# A nanobody against UPF0102 protein H0V00_01605

The target, UPF0102 protein H0V00_01605 from the Terrabacteria group: MTRTARQGLGAAGERLARRHLEEQGFTFLAANWRYAGGELDLVMRDGDVLIFVEVKTRRGERLGAAEESLTPVQAGRLLRAAQLFLAARPEFADTFWRIDLMAITLGPSGAVSRLTHIPNAVQSP

The starting nanobody: QVQLVESGGGLVQAGDSLRLSCAASGLTSNTFAMGWFRQAPGREREFVASIILSDGGTYGTDSVKGRFAISRDNAKNTMYLQMNSLKPEDTAVYYCAAFRISAGGKVSLYWGQGTQVTVSS

The site comprised a target helix (R80 to A88), the following loop (R89 to A93), and strands bearing W33 to Y35 and D94 to W97. Numbering runs sequentially along each chain, with no antibody scheme. All structures and binding effects here were computed, not measured. Each candidate was made from the best design so far, called the parent.

## CDR3 along the loop and strand

I52L in CDR2 with K106R and L109Y in CDR3 yielded a tighter predicted binder, which became the parent. Y109 kept leucine's packing on target P90 and A93 and added hydrogen bonds to the L86 and R89 backbone, plausibly anchoring the helix end. L52 lay against target R80 and L84 rather than Q83 and L84, while R106 retained lysine's contacts.

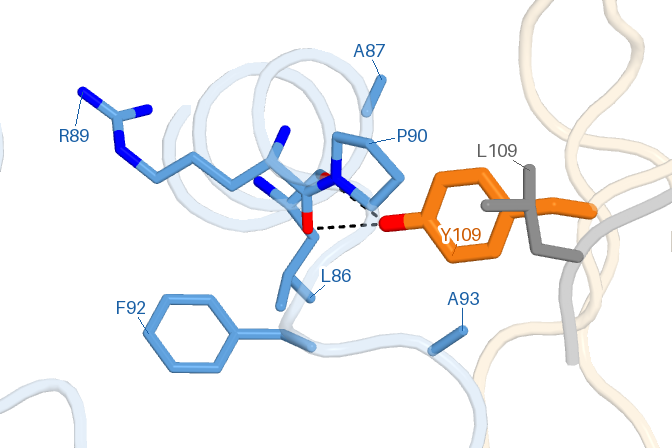
L109Y beside target L86, R89, P90 and A93, with the old side chain gray, the new one orange and the target blue. Only one of the repeated predictions is pictured each time, with dashes for its possible hydrogen bonds; the text goes by what most predictions agree on, which may be fewer bonds.

Relative to the parent, T58E in CDR2 with R106F left the predicted association essentially unaltered, so neither was kept. Residue 58 remained peripheral. F106 covered target D94, T95 and F96 as arginine had, suggesting that positive charge was dispensable there.

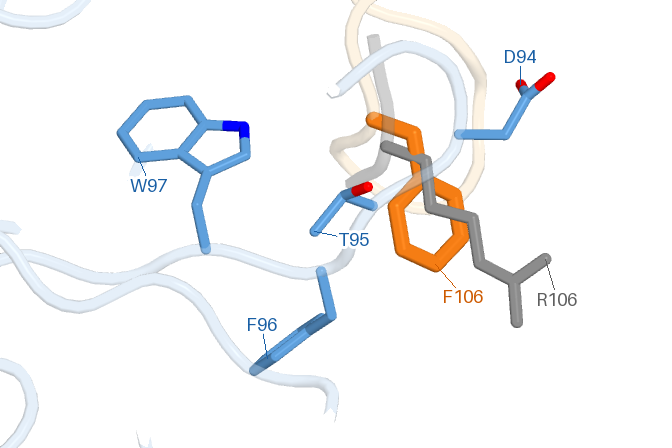
R106F beside target D94, T95 and F96.

## Positions 52 and 99 on the helix

The variant with F32H in CDR1, L52F and G104H in CDR3 was severely impaired in predicted binding. H32 still met target Q83, F52 added Q83 to leucine's contacts, and H104 reached F96. However, binder Y59 lost target W33, so the added bulk may have disturbed the fit.

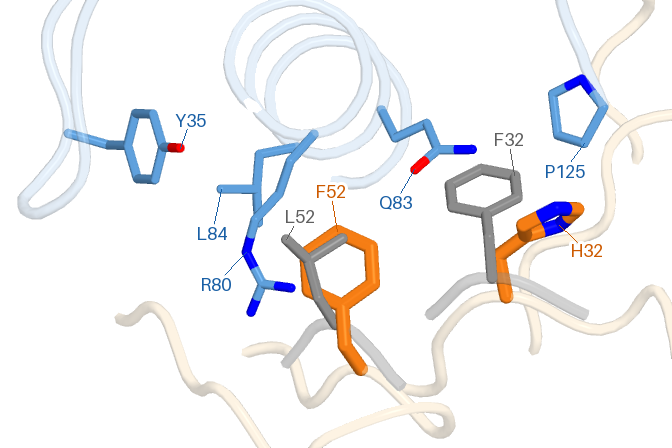
L52F and F32H near target R80, Q83 and L84.

The candidate carrying L52I, R100D in CDR3 and G104A greatly underperformed the parent in modelled binding. I52 touched target R80 and L84 just as leucine had, and neither D100 nor A104 held a steady contact. The contacts did not explain the drop.

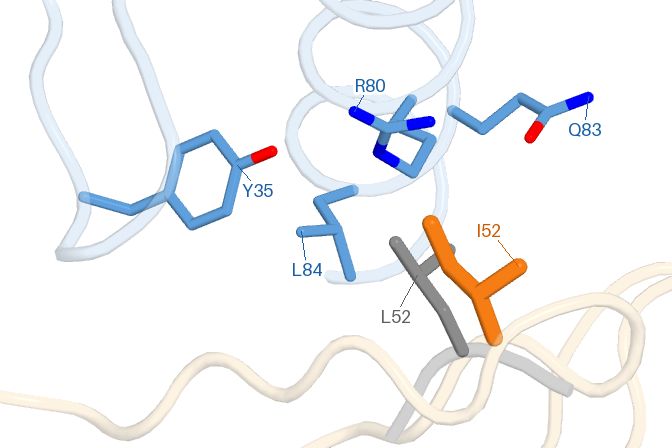
L52I beside target R80 and L84.

L52R with F99L in CDR3 was predicted to hurt binding badly. R52 put a positive charge beside target R80, where repulsion was likely. L99 sat on target A87 as phenylalanine had, and binder Y109 lost its bond to target R89.

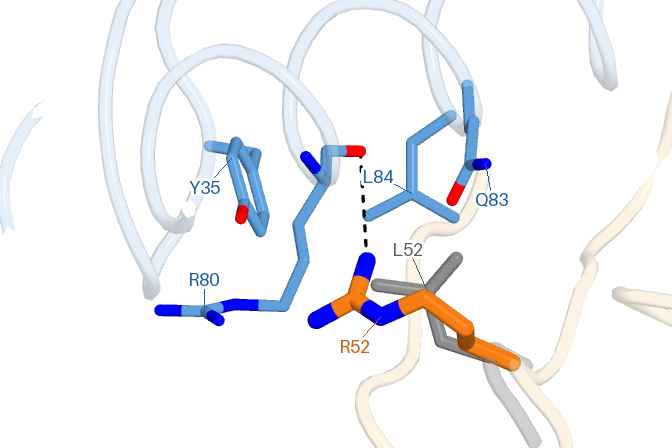
L52R beside target R80 and L84.

F99L with G104F yielded a predicted binder about equivalent to the parent, which stayed. L99 again met target A87, and F104 rested against F96, which glycine had only grazed. This tolerance of L99 pointed to R52 as the previous candidate's likelier problem.

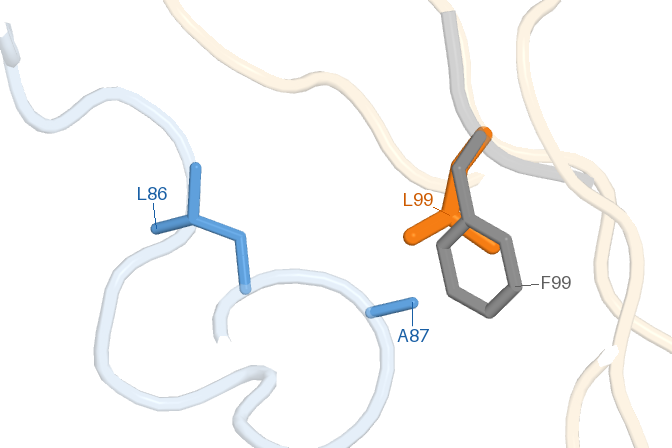
F99L beside target L86 and A87.

## The strands flanking the helix

S50L in CDR2 with G105R in CDR3 weakened the predicted association. L50 pressed on target L84, which serine had scarcely reached. R105 kept glycine's backbone bond to target W97 and extended to V122, Q123 and S124. The extra contact brought no net benefit, perhaps because these positions suited small residues.

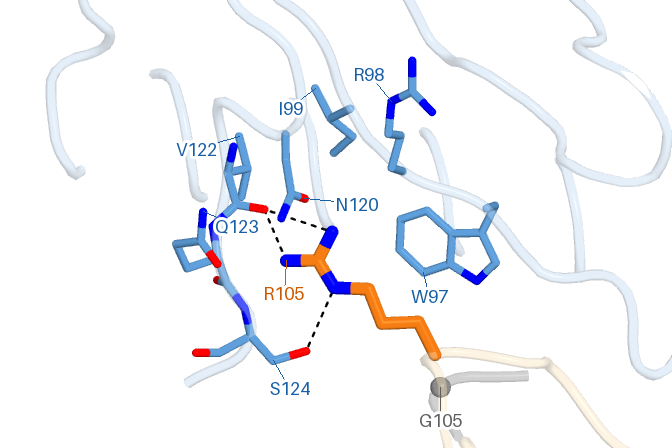
G105R near target W97, V122, Q123 and S124.

The variant with D55L in CDR2, G104L and R106H was impaired in computed binding. L55 touched target L79 and R80 but could not form aspartate's salt bridge with R80, a plausible cost. L104 reached target F96 and H106 kept arginine's contacts, while binder G105 lost its bond to target W97.

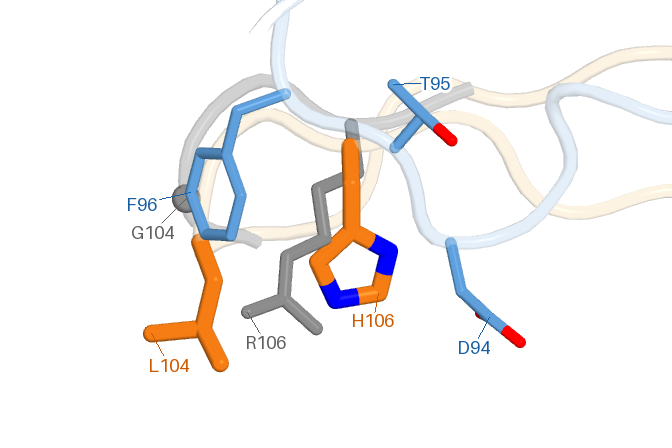
R106H and G104L beside target D94, T95 and F96.

The candidate carrying G57N and Y59R, both in CDR2, underperformed the parent in predicted binding. N57 gained target Y35, while R59 kept W33, Y35 and L84 but lost A88. This largely nonpolar patch may have disfavored a charge.

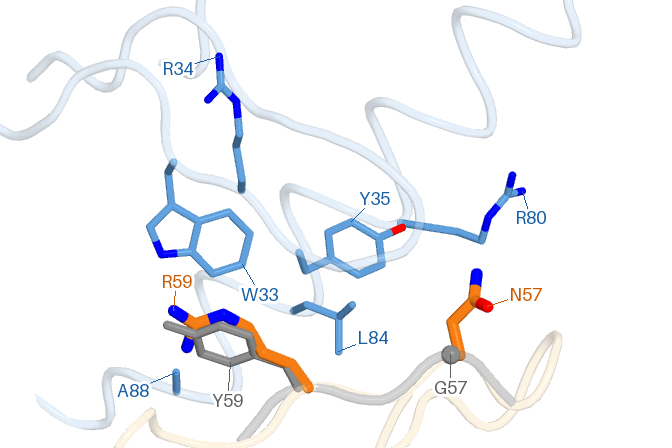
Y59R and G57N near target W33, Y35, L84 and A88.

Y59E, F99P and G104P together hurt modelled binding. E59 gave up tyrosine's packing and merely brushed target R34, Y35 and L84, again suggesting a poor place for charge. P99 still met target A87 and P104 only skimmed F96, though prolines could also have strained CDR3.

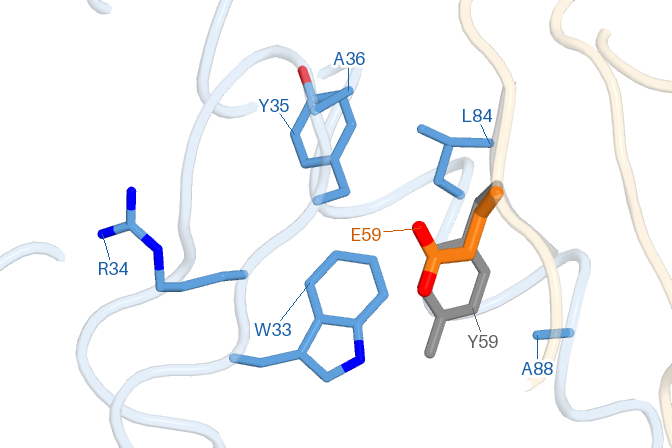
Y59E near target W33, Y35 and L84.

T58S with the CDR3 substitutions I101F and G104D yielded a tighter predicted binder, the new parent. Isoleucine had only grazed target W97, whereas F101 lay against Q83, W97 and P125, plausibly filling space between helix and strand. D104 gained packing on target F96, and S58 stayed marginal. No substitution was tested alone.

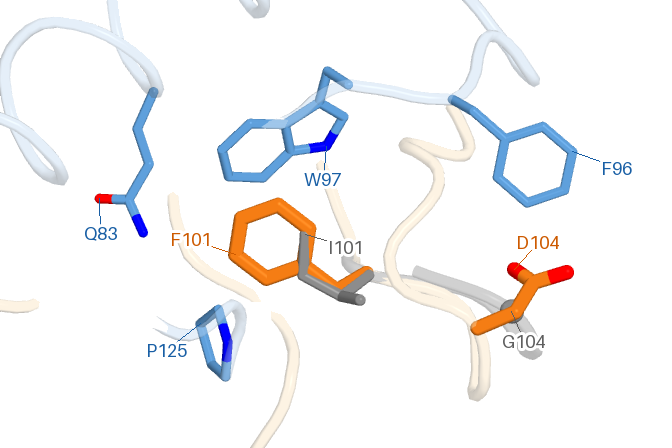
I101F and G104D near target Q83, F96, W97 and P125.

## CDR2 around R80 and L84

S50F, D55H and D104A sharply weakened the predicted association. H55 lost the salt bridge to target R80, and A104 let go of F96. F50 leaned on target L84 while binder Y59 lost that contact, suggesting crowding.

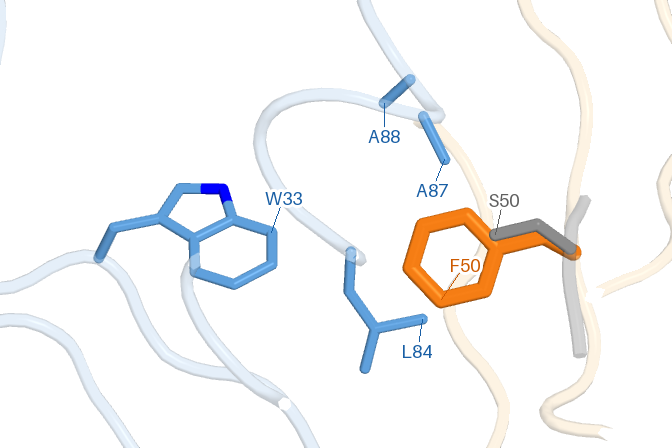
S50F near target L84 and A87.

In predicted binding, the S50W and S58F variant was heavily impaired. W50 gained packing and a backbone hydrogen bond at target A87, while F58 made no lasting contact. Binder L52 lost target Q83, consistent with bulk at position 50 shifting CDR2.

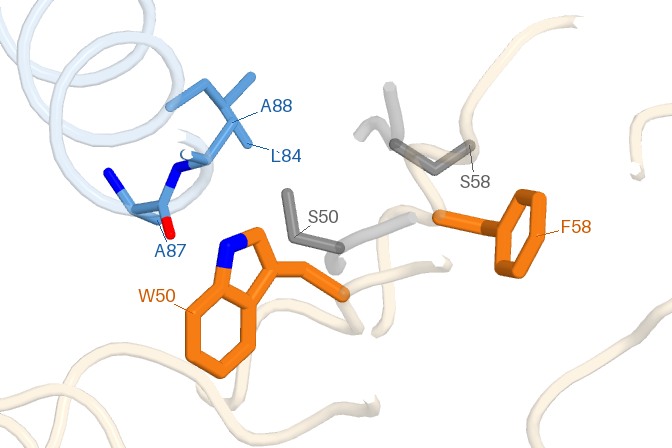
S50W and S58F near target L84 and A87.

The candidate carrying L52S, F99S and G105A fell short of the parent in computed binding. S52 surrendered leucine's packing on target R80, Q83 and L84, probably being too small and polar. S99 still touched target A87, and A105 kept the backbone bond to W97 while adding packing there.

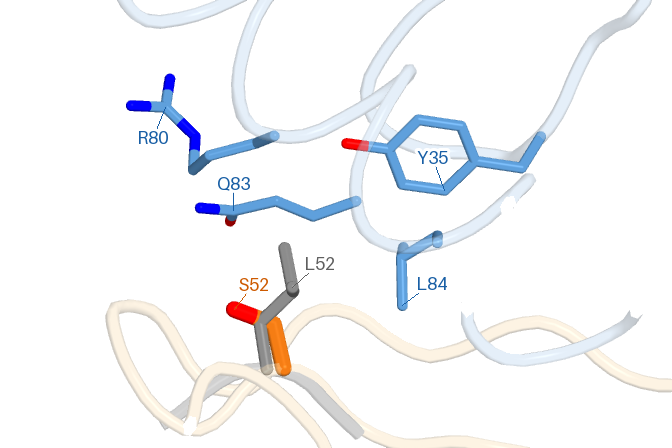
L52S near target R80, Q83 and L84.

D55W, D104Q and R106Y were predicted to hurt binding greatly. W55 lay against target R80 without a salt bridge, echoing the other replacements of D55. Q104 loosened contact with target F96, while Y106 preserved arginine's contacts.

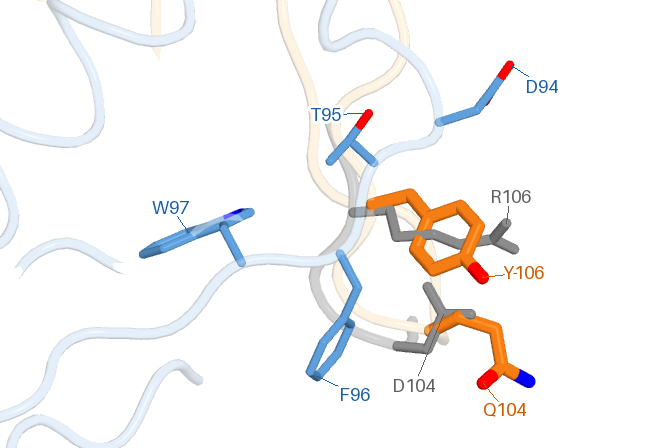
R106Y and D104Q beside target D94, T95 and F96.

G57T with F99V yielded a tighter predicted binder and became the parent. T57 nestled against target Y35 and R80, where glycine had no side chain to offer. V99 still covered target A87, and its smaller size may have let CDR3 settle: binder F101 gained target L86 while losing P125, and binder G105 paired backbone to backbone with target W97.

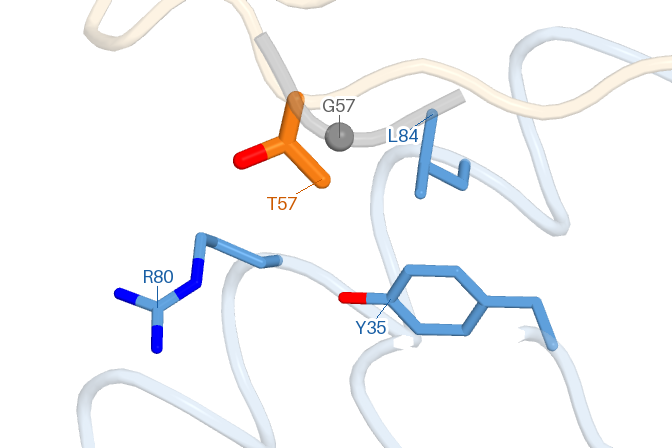
G57T beside target Y35 and R80.

T57S, Y59M and V107M in CDR3 did not appreciably alter the predicted association, and the parent stayed. S57 lost threonine's packing, but M59 covered target W33, Y35 and L84 like tyrosine, suggesting that a large uncharged side chain sufficed. M107 kept valine's backbone bonds to target D94 and T95 and its contact with L86, trading W97 for F92 and A93.

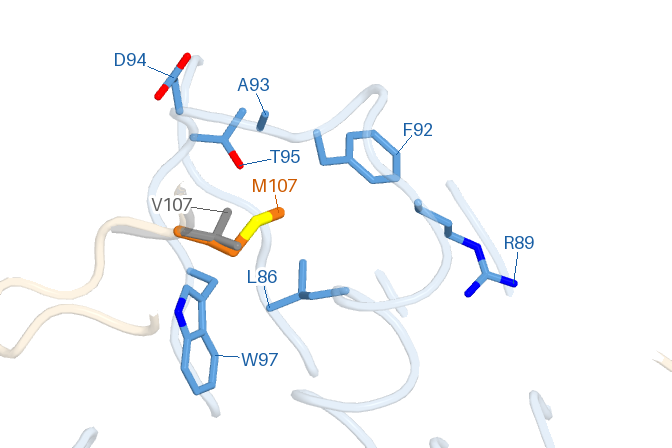
V107M near target L86, F92, A93, D94 and T95.

## The whole interface

The best design carried I52L, G57T, T58S, F99V, I101F, G104D, K106R and L109Y. It was predicted to bind far better than the start, with a confidently modelled interface.

Its sequence: QVQLVESGGGLVQAGDSLRLSCAASGLTSNTFAMGWFRQAPGREREFVASILLSDGTSYGTDSVKGRFAISRDNAKNTMYLQMNSLKPEDTAVYYCAAVRFSADGRVSYYWGQGTQVTVSS

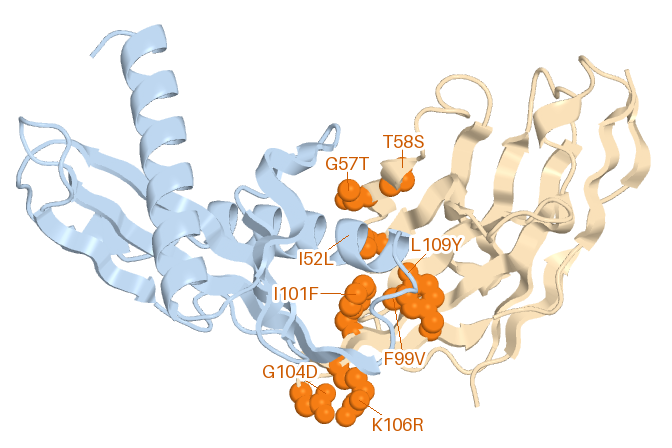
The final complex, with the target pale blue, the binder pale orange and side chains that differ from the start as orange spheres.

Because substitutions came in groups, preferences at single positions remained inferences. On the helix, the predictions favored binder L52 against target R80, Q83 and L84, D55 as the acidic partner of R80, and a compact valine at 99 over A87. Target W33 and Y35 suited a large uncharged residue at binder position 59, with a small threonine or serine at 57.

In CDR3, they favored an aromatic at 101 against target W97, backbone pairing with the target strand through G105 and a hydrophobic residue at 107, and tyrosine at 109 bonding to the helix end. Binder framework residues F37, F47 and W111 supplied nonpolar cover for target A88 and P90.

The predictions argued against bulk at binder position 50, replacing leucine at 52 (especially with a positive charge), removing the acid at 55, charge at 59, and enlarging G105.